# Fitting a minibinder to a TIGR03067 domain

The starting design is a 64-residue minibinder that has no reliably predicted way of sitting on its target, a TIGR03067 domain-containing protein from unclassified Verrucomicrobiota. Nothing here is measured: structures and effects on binding are all computed.

Target: MKTQFLMIAAVGQLLAACNRQAPMPKTDLDRLQGTWNLVAAFQDGKPLPADKVKQTTIVFKGDTFRFPGSAEYATSKEGTIKLDENKTPKEMDAISTEKEVMLGIYRVEENGYKVCFAPAGKPRPTEFSSTPGSGYILQSWQRQNPQ

Starting binder: LVEELERKEFTPDTPSELMDAIEETEDEEELERLLDLAERKAEKNKDKFPELKDIVEYYKRKRR

A model of the two together, with the target as the first chain:
Amino acid sequence: MKTQFLMIAAVGQLLAACNRQAPMPKTDLDRLQGTWNLVAAFQDGKPLPADKVKQTTIVFKGDTFRFPGSAEYATSKEGTIKLDENKTPKEMDAISTEKEVMLGIYRVEENGYKVCFAPAGKPRPTEFSSTPGSGYILQSWQRQNPQ
Amino acid sequence: LVEELERKEFTPDTPSELMDAIEETEDEEELERLLDLAERKAEKNKDKFPELKDIVEYYKRKRR
């Protein structure tokens, strides 16, 4: 009976010990921080035109996102994200200031990230794909100032 | 002009540069050549710009 309780406590202490023995691992939210340039996007199987891609940046600050300048190619200029790094594929929810939720999947590295969103009211995508009729929004981003 | 354009477009560094070249090319034979060259470049640059392959495939399909 005590063994089950001790195992729970030991798991918590092991997490703290990992912090002491190795550099603090970055979270994916940490990796997302800063400014990113759109490299390519597909919506419902069609690529976003080059002139719109060139004009598109996103800024993450904490759990908030913002599109500087105009929101012409976004449903909202800003909102929040929620991540779940423990899913396969990893999950991202984008939540507008009007509380509209787009369910998505993501992958992030030091200098690039990719995301696929369903339109509001549609199920979360299971792969990084946008085909005609899907309504999915597939986006690839590159860090504005690579690290 | 045409040769200079082909040289620039054959060495684009980004997906948006490829899309500019595609959108500016009106001649179908030149566009087919551009897309074939872009397909080969997409393989060489797949680590940096994996999106190039998707762009080439879309425009090849649309143009058929």
């Amino acid at each position: 009976m005590k063994t089950q309780f001790l195992m729970i406590a030991a798991v918590g202490q092991l997490l703290a010990a990992c912090n002491r023995q190795a550099p603090m691992p970055k979270t994916d939210l940490d990796r997302l921080q800063g400014t990113w340039n759109l490299v390519a996007a597909f919506q419902d199987g069609k690529p976003l035109p080059a002139d719109k891609v060139k004009q598109t940046t996103i800024v993450f600050k904490g759990d908030t996102f913002r599109f500087p300048g105009s929101a012409e190619y976004a449903t909202s200029k800003e909102g929040t994200i929620k991540l779940d790094e423990n899913k396969t594929p990893k999950e991202m929810d984008a939540i507008s200031t009007e509380k509209e939720v787009m369910l998505g999947i993501y992958r992030v590295e030091e200098n690039g990230y990719k995301v696929c969103f369903a339109p509001a009211g549609k199920p979360r995508p299971t792969e990084f794909s946008s085909t005609p009729g899907s309504g999915y929004i597939l986006q690839s981003w590159q860090r504005q100032n690579p690290q | 002009l045409v040769e200079e354009l082909e040289r620039k477009e054959f060495t684009p560094d980004t997906p948006s540069e490829l899309m500019d070249a595609i959108e500016e090319t009106e001649d179908e034979e030149e566009l087919e050549r551009l897309l074939d060259l872009a397909e080969r470049k997409a393989e060489k640059n797949k680590d940096k710009f994996p999106e190039l392959k998707d762009i080439v495939e879309y425009y090849k399909r649309k143009r058929r």

Each mutant is made from, and compared with, the parent, meaning the best design so far. Swaps are always in the binder.

## Helices 2 and 4

Binder S16 is in helix 2 and K60 in helix 4, with no contacts yet assignable. What is your call on S16A+K60R: keep, cut or indifferent?

Prediction: Keep; modelled binding improves, and this becomes the parent. Binder A16 rests against target A50 and K54, while R60 finds no lasting partner. Alanine favors helices and may suit this contact, but neither swap is tested alone.

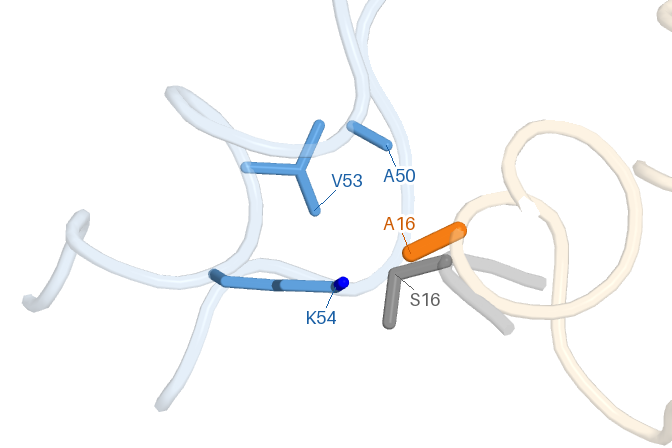
S16A beside target A50, V53 and K54, with the old side chain gray, the new one orange and target residues blue. Only one of the repeated predictions is pictured each time, with dashes for its possible hydrogen bonds; the text follows the consensus of the predictions, so the two can differ.

Binder A16 lies against target A50 and K54. How would you characterise the outcome of A16W?

Prediction: Greatly impaired binding is expected, so the parent stays. The mutant has no dependable placement, probably because tryptophan is too bulky for the space a methyl group fills beside the target's helix.

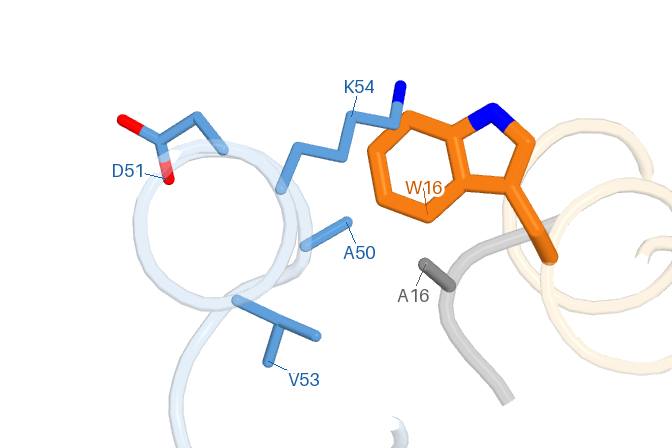
A16W laid onto the parent's pose, with target A50, D51, V53 and K54.

Binder D20 forms a salt bridge with target K54, and binder D54, in helix 4, leans on target F42. How does binding shift, if at all, with D20N+D54E?

Prediction: It shifts sharply downward in the model, and both swaps are dropped. No clear pose remains. Asparagine removes the bridge's negative charge and glutamate lengthens the side chain beside an aromatic ring; either could be responsible.

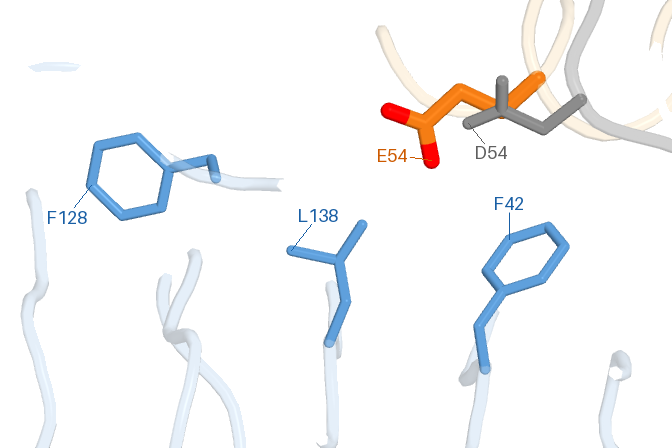
D54E with target F42, F128 and L138.

Binder P12, early in helix 2, makes no consistent contact with the target. How would P12L change the interaction?

Prediction: It would be expected to weaken it, and the parent stands. The placement becomes uncertain. No lost contact explains this, though proline's rigidity may help shape this end of the helix in this parent.

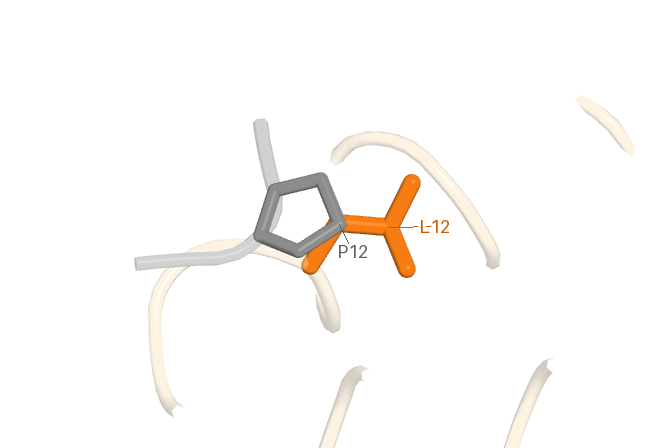
P12L, with no target residue near enough to draw.

Binder A16 meets target A50 and K54, while R61 in helix 4 grazes target G45 and P132. Would you expect A16S+R61K to destabilise the complex?

Prediction: Yes, the modelled complex is destabilised, and neither swap is kept. The pose is unresolved, as it is with serine in the starting design. That hints that the small nonpolar alanine matters here, although R61K may contribute.

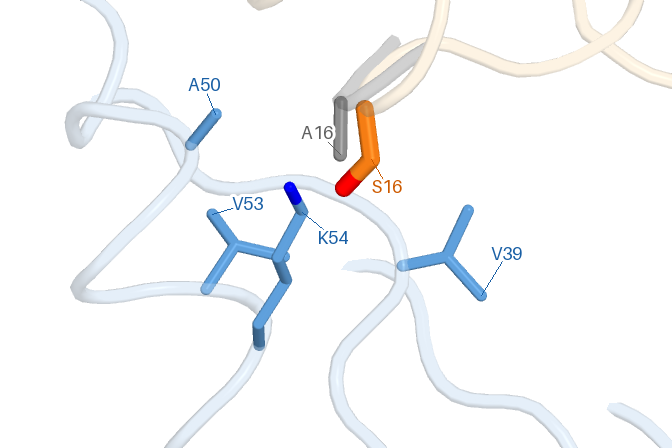
A16S with target V39, A50, V53 and K54.

## The N-terminus and the face toward target V39, A40 and F42

In helix 4, binder D54 and I55 both press on target F42, and I55 also reaches target P47. What does D54P+I55P do to affinity?

Prediction: It lowers computed affinity greatly, and the parent is retained. The binder no longer settles into a defined position. Proline lacks the backbone NH needed for helical hydrogen bonds, so consecutive prolines probably distort helix 4.

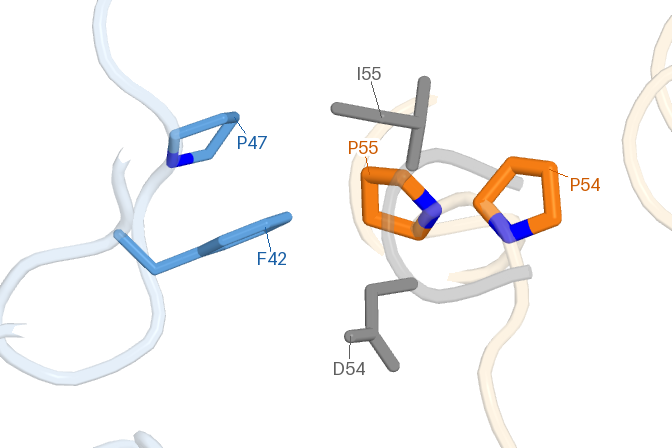
D54P+I55P laid onto the parent's pose, with target F42 and P47.

Binder L1 sits in the N-terminal loop, without a regular target partner. Is L1S one to keep, cut or treat with indifference?

Prediction: Keep; predicted binding improves, and the swap joins the parent. Serine has no regular partner either, so the contacts do not explain the gain.

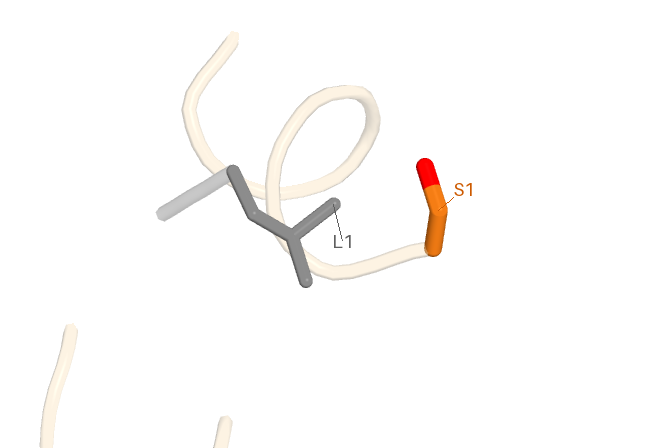
L1S, with the old binder laid onto the new pose and no target residue close enough to draw.

In this parent, binder D54 and I55 both lie against target F42. How would you characterise D54V+I55P?

Prediction: Severely impaired binding in the model, so the pair is discarded. No trustworthy pose emerges. A proline within helix 4 is again a likely cause, but this mutant alone cannot separate the swaps.

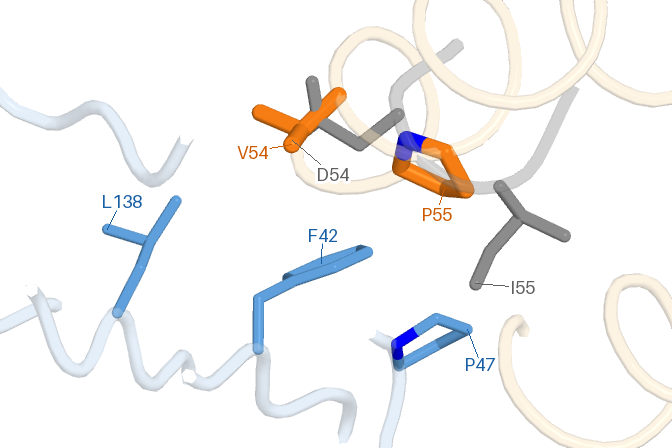
D54V+I55P with target F42, P47 and L138.

Binder I55 makes a nonpolar contact with target F42. Which way does binding shift, if at all, with I55L?

Prediction: Computed binding shifts far downward, and isoleucine stays. The mutant cannot be placed reliably. Leucine is equally large and suits helices, but it branches farther from the backbone, which suggests that exact shape matters here.

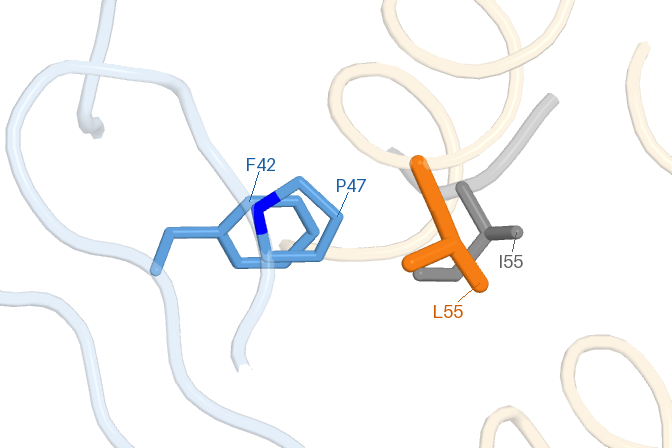
I55L with target F42 and P47.

Binder P15, in helix 2, rests on the target strand at V39 and A40. How would P15F change the interaction?

Prediction: It would weaken the modelled interaction greatly, and the swap is not kept. The pose loses definition, perhaps because a large, rigid ring cannot fit against the strand in this orientation.

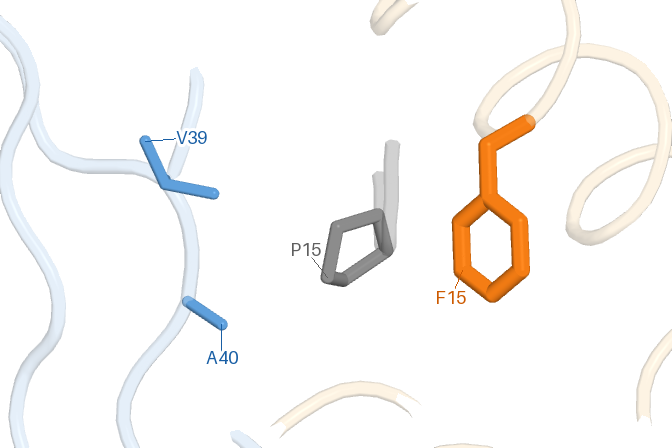
P15F laid onto the parent's pose, with target V39 and A40.

Binder D54 holds a charged side chain against target F42. Would you expect D54V to destabilise the complex?

Prediction: No, the complex is predicted to be stabilised, and this is the new parent. Binder V54 contacts target F42 and G45; a nonpolar group plausibly suits the ring better than a carboxylate. The pose shifts: binder P12 reaches target Q142, and binder D47 and K48 gain backbone hydrogen bonds to target R107 and K114, respectively. Binder P15 eases off target A40, and binder A16 leaves target A50 and K54. Since valine helps alone, the predicted loss with D54V+I55P points to the proline.

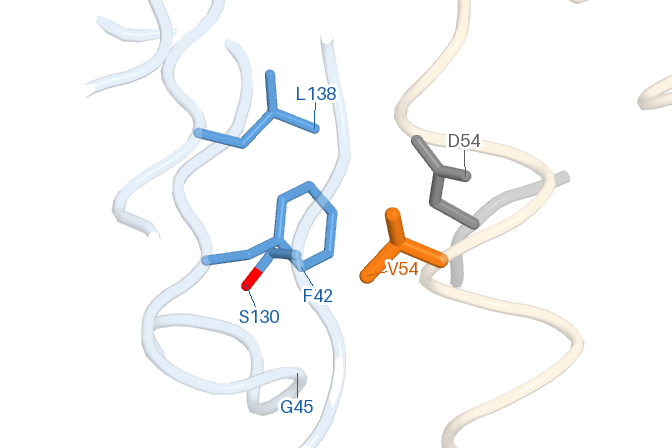
D54V with target F42, G45, S130 and L138.

## Charged contacts and the start of helix 2

Binder E57, in helix 4, only brushes target T131. What does E57H do to affinity?

Prediction: Nothing meaningful; computed affinity holds about steady, and the parent is unchanged. Histidine makes no persistent contact, though binder P50 picks up target L138. Position 57 seems peripheral to the interface.

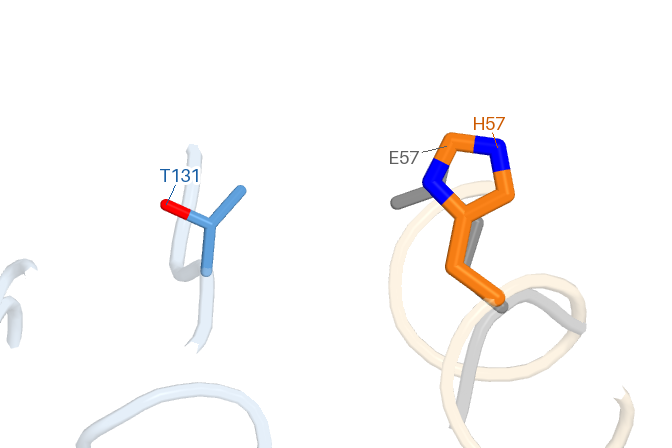
E57H with target T131.

Binder M19, in helix 2, contacts target P47. Binder E51, in helix 4, lies on target F42, forms a salt bridge with target K114 and hydrogen-bonds to target S140. What is your call on M19A+E51D: keep, cut or indifferent?

Prediction: Cut; modelled binding worsens greatly. No convincing pose is left. Both side chains shorten, so alanine may give up nonpolar packing and aspartate may fall short of its polar partners. Their shares of the loss are unknown.

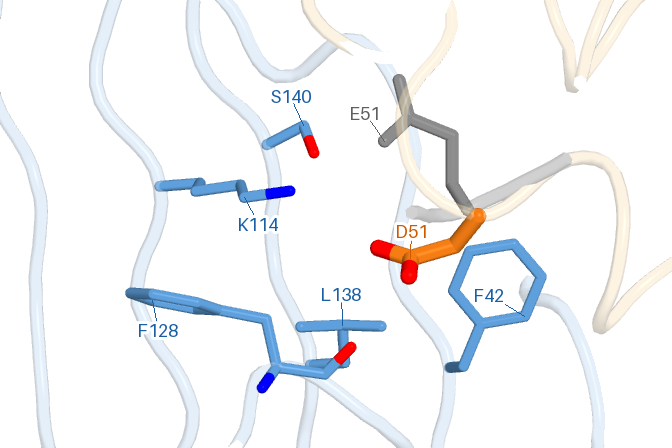
E51D with target F42, K114, F128, L138 and S140.

Binder P15 now just skims target A40. How would you characterise the outcome of P15L?

Prediction: Improved binding is expected, and the swap carries forward. Leucine itself only grazes target V39, but binder D13 gains a hydrogen bond to target Q142, and binder M19 moves from target P47 to A40 and F42. Binder R61 loses its hydrogen bond to the backbone of target G45. The benefit may therefore be indirect. Leucine could be easier to accommodate than phenylalanine, although P15F is tested only before the pose shifts.

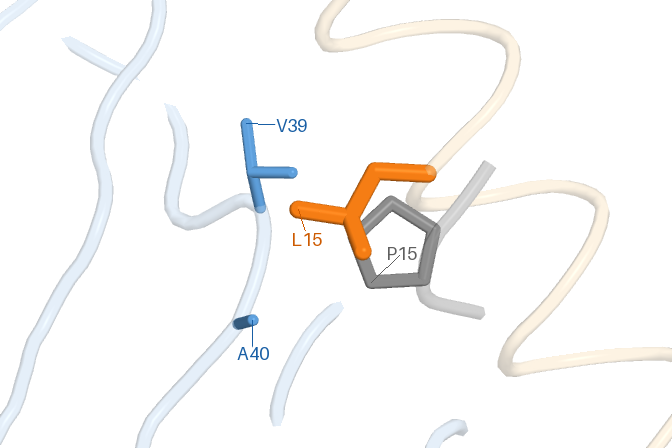
P15L with target V39 and A40.

Binder P12 now lightly touches target V39 and Q142. How does binding shift, if at all, with P12L in this parent?

Prediction: It shifts upward in the model, giving a new parent. Leucine settles against target Q142, and binder P50 trades target K114 for L138. The same swap is unfavorable in an earlier parent; the likely difference is that position 12 now has a surface within reach.

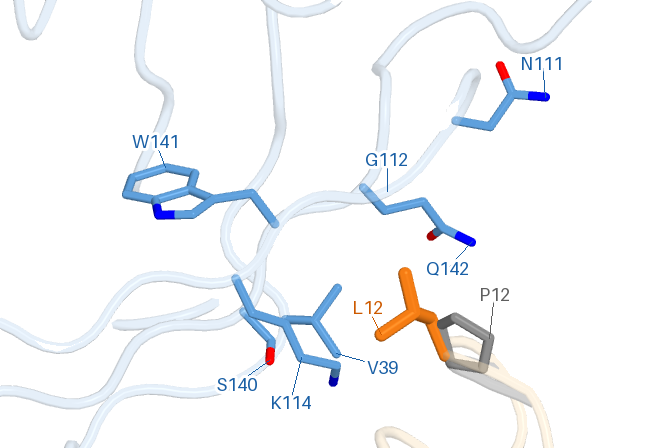
P12L with nearby target residues, including V39, K114, W141 and Q142.

Binder E51 still contacts target F42, with its salt bridge to target K114 and hydrogen bond to target S140. How would E51R change the interaction?

Prediction: It would greatly weaken predicted binding, so glutamate stays. The binder has no settled position. Arginine brings a longer, positive side chain toward the target's lysine, probably replacing attraction with repulsion and crowding.

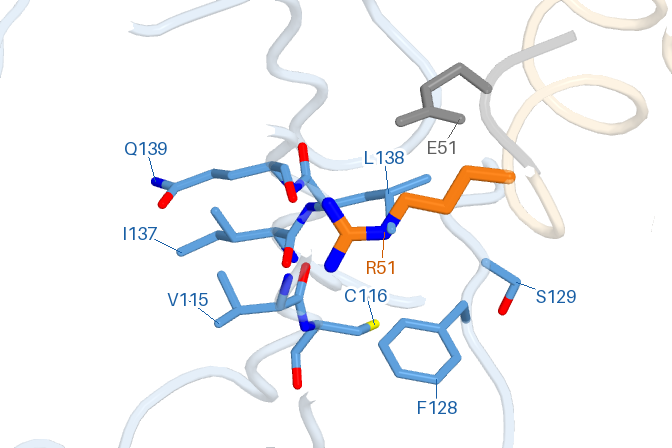
E51R laid onto the parent's pose, with target residues including C116, F128, L138 and Q139.

Binder F10 is in a loop with no sustained target contact, and binder D20 pairs with target K54. Would you expect F10M+D20E to destabilise the complex?

Prediction: No, the computed complex is stabilised, and both swaps are kept. Binder M10 likewise has no sustained contact, while E20 preserves the salt bridge. Glutamate's extra reach may ease that pairing, but the gain cannot be assigned to either swap.

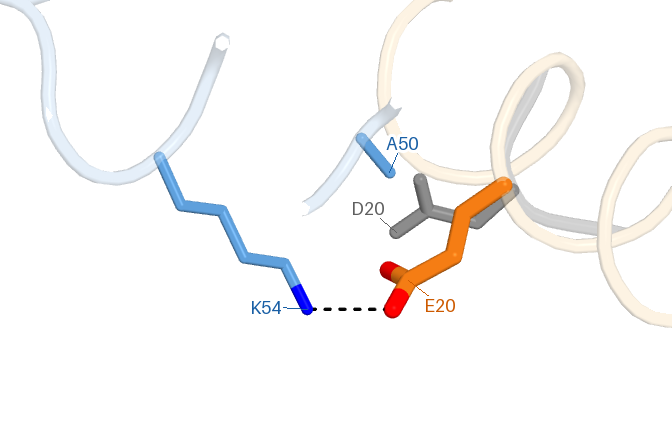
D20E with target A50 and K54.

## The interface as a whole

The best design overall carries L1S+F10M+P12L+P15L+S16A+D20E+D54V+K60R. It is predicted to bind far better than the start, with a confidently modelled interface.

Final binder: SVEELERKEMTLDTLAELMEAIEETEDEEELERLLDLAERKAEKNKDKFPELKVIVEYYRRKRR

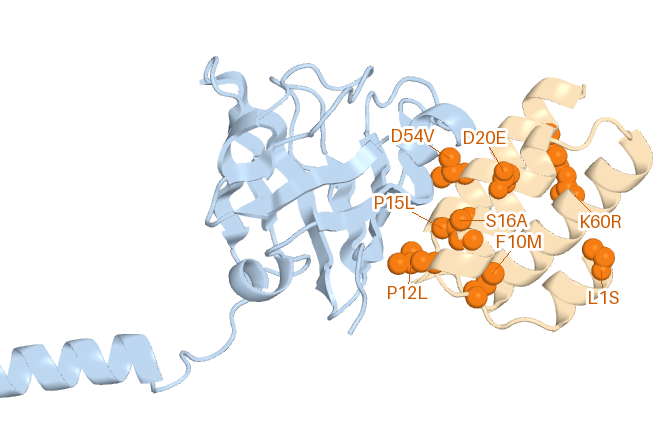
The whole final complex, with the target pale blue, the binder pale orange and side chains that differ from the start as orange spheres.

The predictions favor an unbroken helix 4 gathered around target F42, with valine at binder position 54 and isoleucine at 55. At position 51 they favor glutamate, whose charge and length suit target K114 and S140. Around this core, binder P50 meets target F128, binder Y58 lies on target K46 and P47, and binder R61 touches target P132. Binder D47 and K48 add backbone hydrogen bonds to target R107 and K114.

Along helix 2, the favored design sets nonpolar side chains against the target's strands: binder L12 on target V39 and Q142, and binder M19 on target A40 and F42. Leucine is also preferred at position 15. Acidic residues supply the polar links, from binder D13 to target Q142, binder E20 to target K54, and binder E23 to the backbone of target A50, although E23 also lies near the like charge of target D51.

The predictions argue against proline or leucine at binder position 55, a reversed charge at 51, and large aromatics at 15 or 16, at least in the earlier pose. Shortening 19 and 51 or neutralising 20 also looks risky, though that evidence comes from paired swaps. As P12L shows, a swap's predicted value depends on the parent, so it can be worth retesting once the pose moves.